Scientist: What surface does this nanobody cover on its target, a DUF6455 domain-containing protein?

The target is: MLDTRPNQPLGDEKEHYWLVQRMAQANGTDLVAAVDAGLLTQADWAGMVQRCRGCQWAEGCQRWLDRPVDALRETPEACVNHAWFAELQDWLRE

The starting binder is: EVQLVESGGGLVQPGGSLTLSCAASGFTISTYHLAWYRQAPGKKRELVAYIQTGGSTYYMKSVKGRFTISRDNAKNSVYLQMNSLRAEDTAVYYCAAREDGMPYFYWGQGTLVTVSS

Co-folded model of the target and the binder:
């Protein structure tokens, strides 16, 4: 369930852990490769989940992710981890 | 004020070597991941080499085995040793620093490396 309250406690950790992974799948970011290569540290990953837990757009994110799309999509500007996904994609590019 | 200042670029023949240096000021690099990026004319900036706060390294495939990134926290500096240089290595090289847990890099102004006969 999306937490839409400003200045509220962070959203559920398991829910947002999954949302970050779903967003990575949708935009083609290989989180496993980034972690395996050492580019994305445990602190970086924890920070991405924590930011997602504070997101004011989680209901919109869920709806965006639920769309039945058969192609990779650009990370929505409204995603609080937009910068992270943009940087990760650049980090992994050959 | 946070600054990264690159040096060591220049003209070199194929097969040659260069060492790039980057001095940081306004912050202590010990809690930062450090990177070298490069940008050739008309191309997107690309990650060349990356060194974590703990010293673990990553290299783009085309430079692995030829380039070595290193950090010297006592001198607040990061280096790129470039060996066996090729024409495709010609680019402006940028030093970059990213605080652990944050996605954004601080960027230097760049130093030009030209590999030509």
């Amino acid at each position: 369930m999306l937490d839409t309250r400003p200045n509220q406690p962070l959203g559920d950790e398991k829910e947002h852990y999954w949302l970050v992974q779903r967003m990575a799948q949708a935009n083609g970011t290989d989180l496993v490769a980034a972690v395996d290569a050492g580019l994305l540290t445990q602190a970086d990953w924890a920070g991405m989940v924590q930011r997602c837990r504070g997101c004011q757009w989680a209901e919109g994110c869920q709806r965006w992710l639920d769309r039945p799309v058969d192609a990779l999509r650009e990370t929505p500007e409204a995603c609080v981890n937009h910068a992270w996904f943009a940087e990760l994609q650049d980090w992994l590019r050959e | 004020e946070v600054q990264l200042v690159e040096s060591g670029g220049g003209l070199v023949q194929p097969g040659g070597s260069l060492t790039l240096s980057c001095a940081a000021s306004g912050f202590t690099i010990s809690t930062y991941h450090l990177a070298w990026y490069r940008q050739a004319p008309g191309k997107k900036r690309e990650l060349v080499a990356y060194i974590q706060t703990g010293g673990s390294t990553y290299y783009m495939k085309s430079v692995k085995g030829r380039f070595t990134i290193s950090r010297d926290n006592a001198k607040n500096s990061v280096y790129l040793q470039m060996n066996s240089l090729r024409a495709e290595d010609t680019a402006v090289y940028y030093c970059a620093a990213r605080e652990d847990g944050m996605p954004y890099f601080y960027w230097g102004q760049g130093t030009l490396v030209t590999v030509s006969s």

Colleague: It covers two mostly helical stretches of the target, A37 to D44 and A83 to R93. The binder's CDR2 lies against the first, and its CDR3 reaches both. Numbering is sequential along each chain. Structures and outcomes alike are computed, with nothing measured in a lab. Each variant is made from the best design so far, the template.

Scientist: Is the binder worse after G101H and P103R, both in CDR3?

Colleague: Yes, it is predicted to bind far worse. In the template, the backbone of G101 hydrogen-bonds to target D44, and P103 rests against target A83, W84 and E87. The variant has no reliable pose, and neither mutation can be blamed separately.

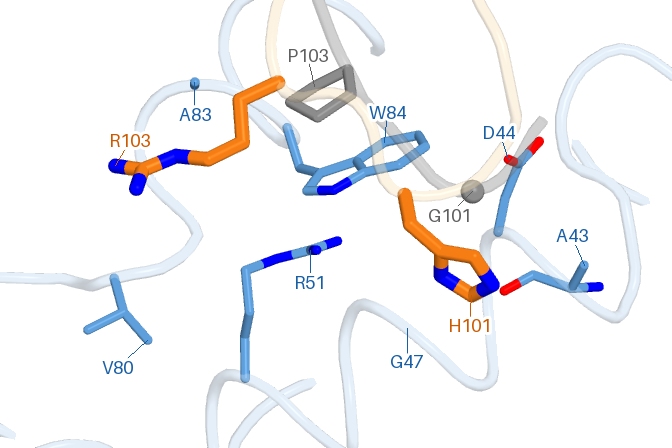
G101H and P103R laid onto the template's pose near target D44, R51 and W84, with old side chains gray, new ones orange and target residues blue. In every panel, a dashed line is a polar contact in that particular model; the description keeps to bonds found in a majority of the models.

Scientist: Where does P103V alone belong: stronger, weaker or unchanged?

Colleague: Weaker, by prediction, with no dependable placement on the target. Valine is also small and nonpolar, so proline's contribution may be its ring, which restrains the loop beside target W84.

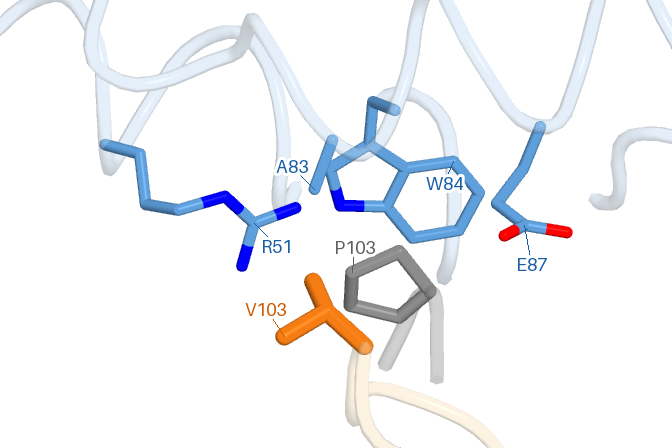
P103V laid onto the template's pose, with target R51, A83, W84 and E87.

Scientist: How does D100P with Y104D, also in CDR3, compare with the template?

Colleague: It is predicted to outperform it, and both mutations carry forward. D100 hydrogen-bonds to target T41 but sits near another negative charge, target D44, whereas proline just grazes A43 and D44. Y104 leans on target A83, while aspartate there has no lasting contact.

Elsewhere, binder H33 gains a hydrogen bond to target D44, binder Y37 one to target W91, and binder K44 a salt bridge to target D90. Binder Y58 leaves target A37, and binder R98 loses its salt bridge to target D44. Relief of charge repulsion is a plausible cause, but neither mutation is isolated.

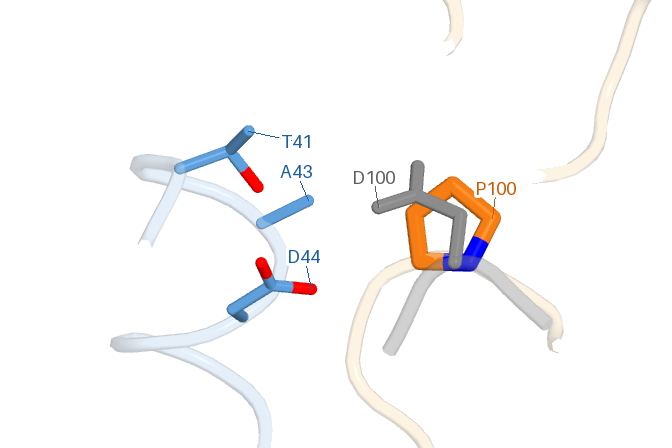
D100P with target T41, A43 and D44.

Scientist: How does G101A alter the interaction?

Colleague: The predicted interaction is greatly diminished. Glycine's backbone bonds to target D44, and adding just a methyl group leaves the pose uncertain. The loop may need glycine's small size or its unusual backbone angles.

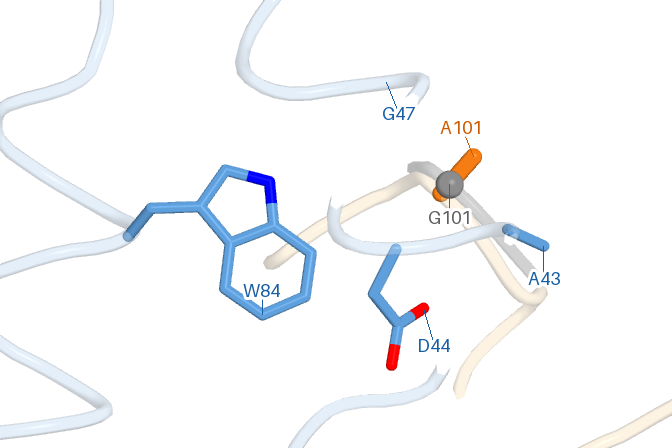
G101A with target A43, D44, G47 and W84.

Scientist: True or false: Y58H, in CDR2, would favor binding.

Colleague: True in the prediction, and this becomes the template. Y58 by now rests on target L39. Histidine keeps that contact and adds a hydrogen bond to the backbone of target A37, although binder R98 comes away from target W84. The smaller ring probably places a polar atom better while still covering the leucine.

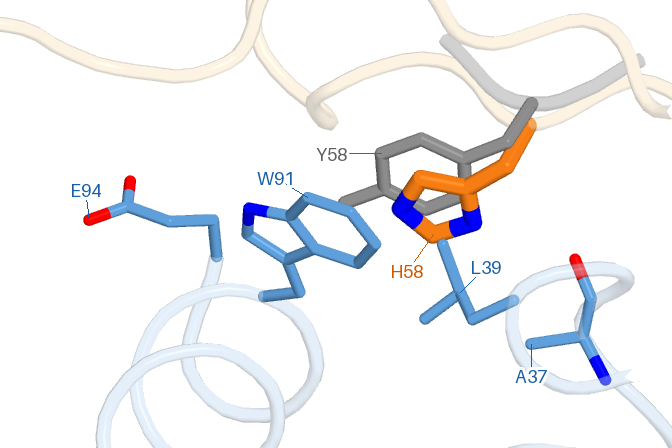
Y58H with target A37, L39, W91 and E94.

Scientist: Does F105I, in CDR3, enhance affinity?

Colleague: No, computed affinity is sharply diminished. F105 lies against target W91, and the isoleucine variant finds no convincing pose. A flat aromatic ring likely suits the tryptophan better than a branched chain does.

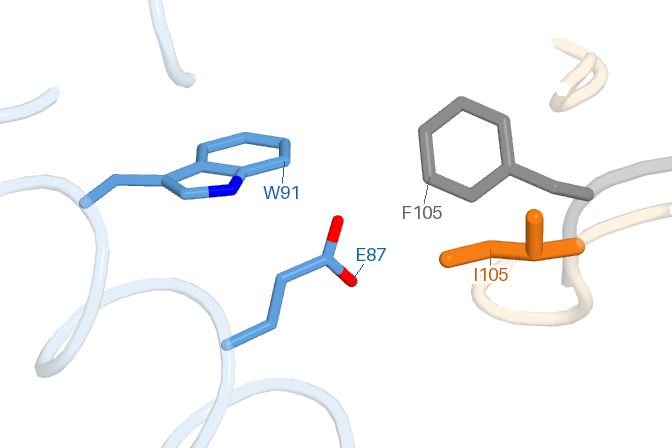
F105I with target E87 and W91.

Scientist: Is the binder worse after T57L, in CDR2?

Colleague: No, it is expected to bind about the same, and the template keeps threonine. Either side chain only brushes target A37, so leucine presumably has little to bury itself against.

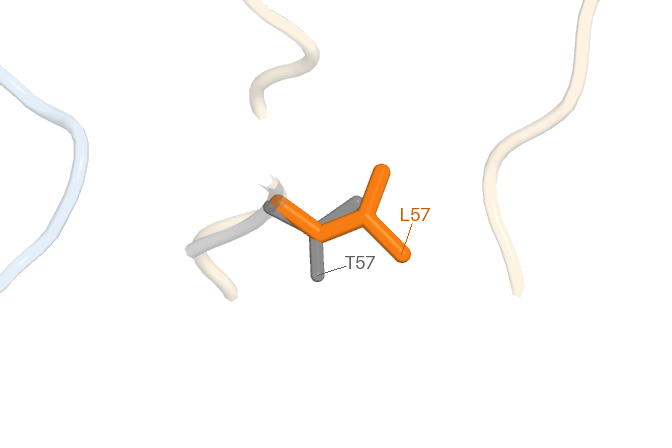
T57L, with no target residue close enough to be drawn.

Scientist: Is H33K, in CDR1, stronger, weaker or unchanged?

Colleague: Much weaker, as modelled. H33 hydrogen-bonds to target D44. Lysine could in principle pair with that acid, yet the variant cannot be placed with confidence. Histidine's shape and reach may matter more than a positive charge.

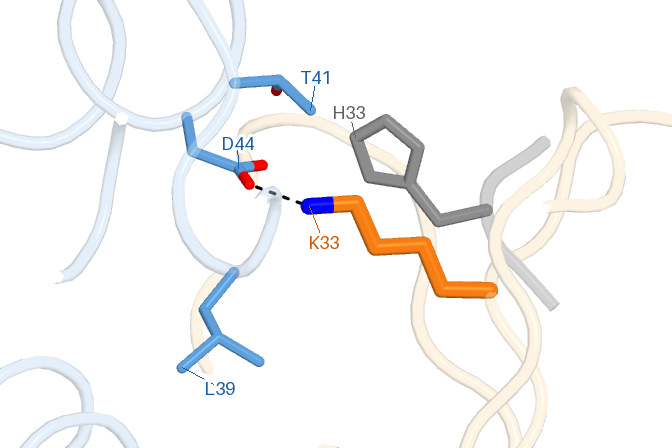
H33K with target L39, T41 and D44.

Scientist: How does G101F compare in affinity?

Colleague: It falls far short of the template in the prediction. No trustworthy pose remains to support glycine's backbone bond to target D44. As with alanine, a side chain here may crowd the target helix or distort the loop.

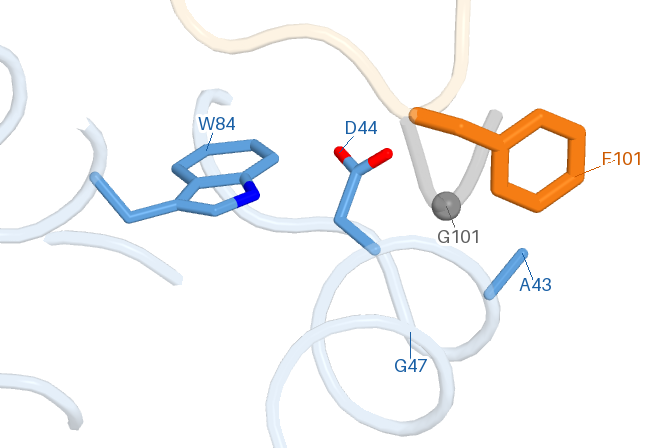
G101F with target A43, D44, G47 and W84.

Scientist: What do H58R in CDR2 and M102Y in CDR3 together do to the interaction?

Colleague: They greatly diminish the computed interaction. H58 bonds to the backbone of target A37 and covers L39, while M102 only skims target W84. Losing the histidine is the more obvious suspect, but the variant's pose is unresolved and the bulky tyrosine could also contribute.

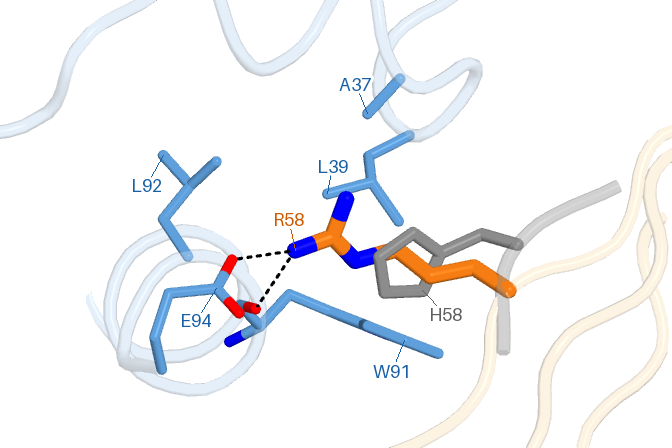
H58R with target A37, L39, W91 and E94.

Scientist: True or false: Q52M, in CDR2, would favor binding.

Colleague: False; it is predicted to disfavor binding strongly. Q52 hydrogen-bonds to the backbone of target G38 and nestles against G38 and T41. With methionine there is no settled pose. It has similar length but cannot donate a hydrogen bond, which suggests that this target loop needs a polar partner.

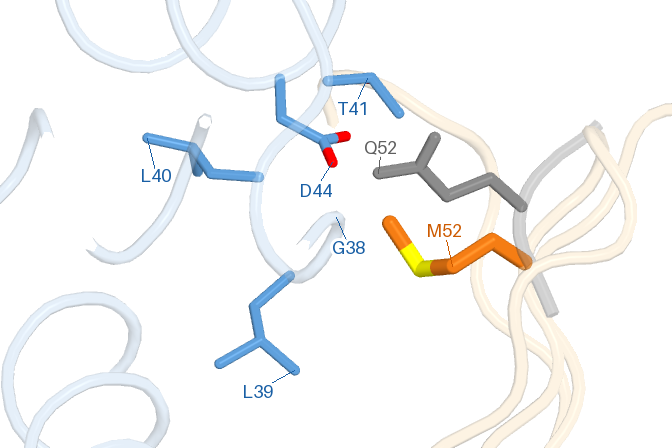
Q52M with target G38, L39, T41 and D44.

Scientist: Does G101H with P103I enhance affinity?

Colleague: No, predicted affinity drops steeply. In this template G101 bonds to target D44 and P103 sits against target R51 and W84, while the variant's placement is uncertain. Both positions have resisted other single mutations, so either could be responsible.

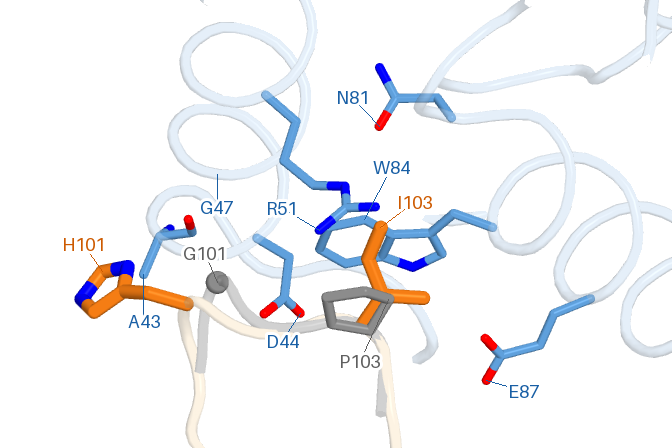
G101H and P103I laid onto the template's pose, with target D44, R51, W84 and E87.

Scientist: Is the binder worse after Q52N?

Colleague: No, it is predicted to bind better, and N52 joins the template. Asparagine keeps the hydrogen bond to the backbone of target G38 and the contact with T41, while giving up the packing against G38. Binder H33 now also presses against target D44, and binder H58 switches its backbone partner from target A37 to W91. The shorter amide may let its neighbors settle more favorably.

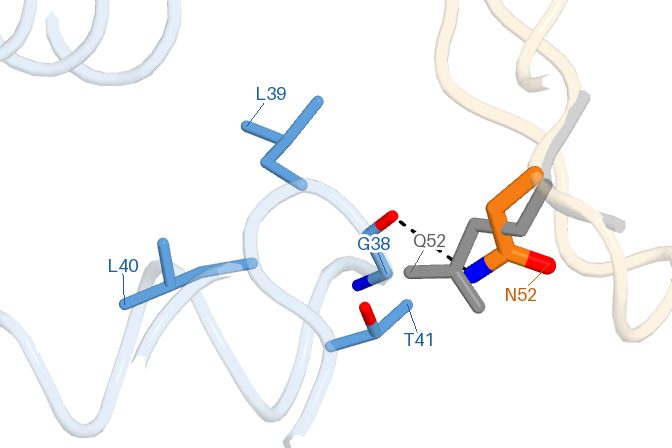
Q52N with target G38, L39, L40 and T41.

Scientist: Stronger, weaker or unchanged for Y50E, in CDR2?

Colleague: Far weaker, by prediction. Y50 spans target L39 and W91, and the glutamate variant has no credible pose. Trading a broad ring for a charge beside two nonpolar side chains probably costs both packing and solvation.

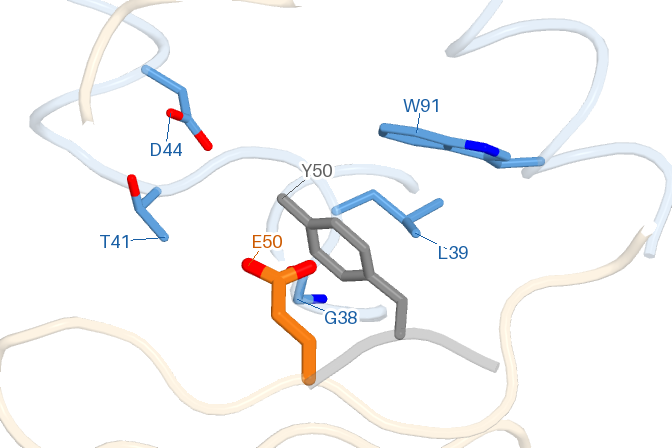
Y50E with target L39, T41, D44 and W91.

Scientist: How does P100W, in CDR3, compare with the template?

Colleague: Its predicted affinity falls far short. Proline only grazes target A43 and D44, whereas tryptophan lies against A43, and binder R98 gains contact with target W84. These contacts do not explain the loss. Proline may matter for the loop's shape.

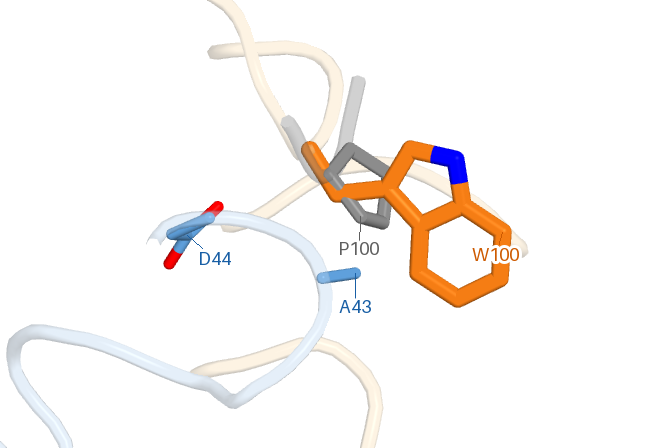
P100W with target A43 and D44.

Scientist: How does H58K alter the interaction?

Colleague: The modelled interaction is greatly diminished. Lysine lies along target L39 and W91 but lacks histidine's hydrogen bond to the W91 backbone. Binder Y37 gains hydrogen bonds to target E87 and W91, binder R98 moves its salt bridge from target E87 to D44, and binder H33 loses its packing against D44. The new bonds apparently cannot replace the arrangement that the compact ring supports.

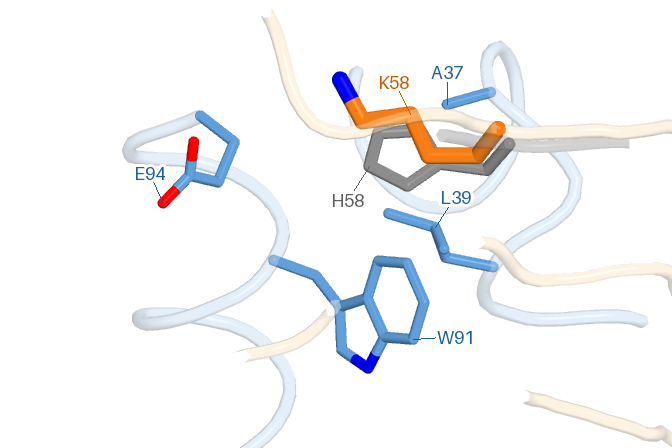
H58K with target A37, L39, W91 and E94.

Scientist: True or false: G101T would favor binding.

Colleague: False; predicted binding is far worse. Threonine keeps the backbone bond to target D44 and adds contact with A43. Binder Y37 gains a hydrogen bond to target W91, while binder R98 trades its salt bridge with target E87 for one with D44 and meets W84. That shift may be costly, but since every replacement of this glycine fares badly, loop strain or crowding seems the likelier common cause.

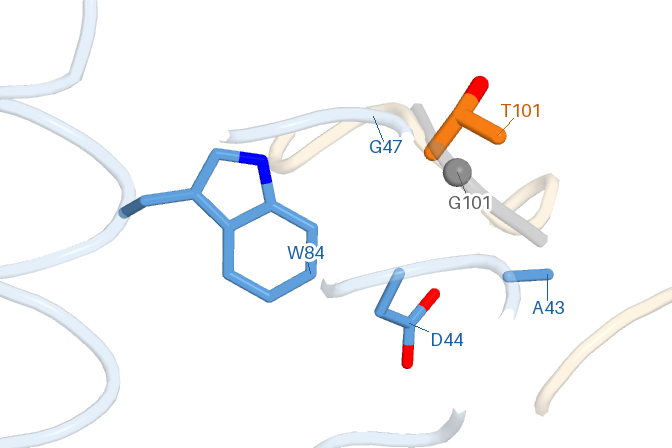
G101T with target A43, D44, G47 and W84.

Scientist: Which design is best overall?

Colleague: The one carrying Q52N, Y58H, D100P and Y104D. It is predicted to bind far better than the start, with a confidently modelled interface.

Its sequence is: EVQLVESGGGLVQPGGSLTLSCAASGFTISTYHLAWYRQAPGKKRELVAYINTGGSTHYMKSVKGRFTISRDNAKNSVYLQMNSLRAEDTAVYYCAAREPGMPDFYWGQGTLVTVSS

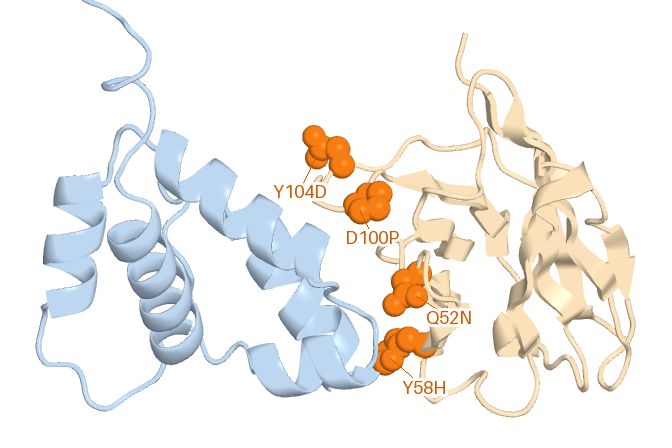
The whole final complex, target pale blue and binder pale orange, with side chains that differ from the start as orange spheres.

Scientist: What does this target want from a binder?

Colleague: The predictions favor aromatic rings on its nonpolar patch, with binder Y50 against target L39 and W91, and binder F105 against W91. Around them, they favor compact hydrogen-bonding side chains: N52 to the target's G38 backbone, H58 to its W91 backbone, and H33 to its D44. In CDR3 they favor glycine at 101, bonding to target D44, and proline at 103, against target R51 and W84. The best design also pairs binder R98 with target E87 and has proline rather than an acid at 100, though that gain comes jointly with Y104D.

They disfavor side chains at 101, tryptophan at 100, lysine in place of either histidine, an acid at 50, and losing the amide at 52 or the ring at 105. On this surface, extra contacts alone do not make a better predicted binder.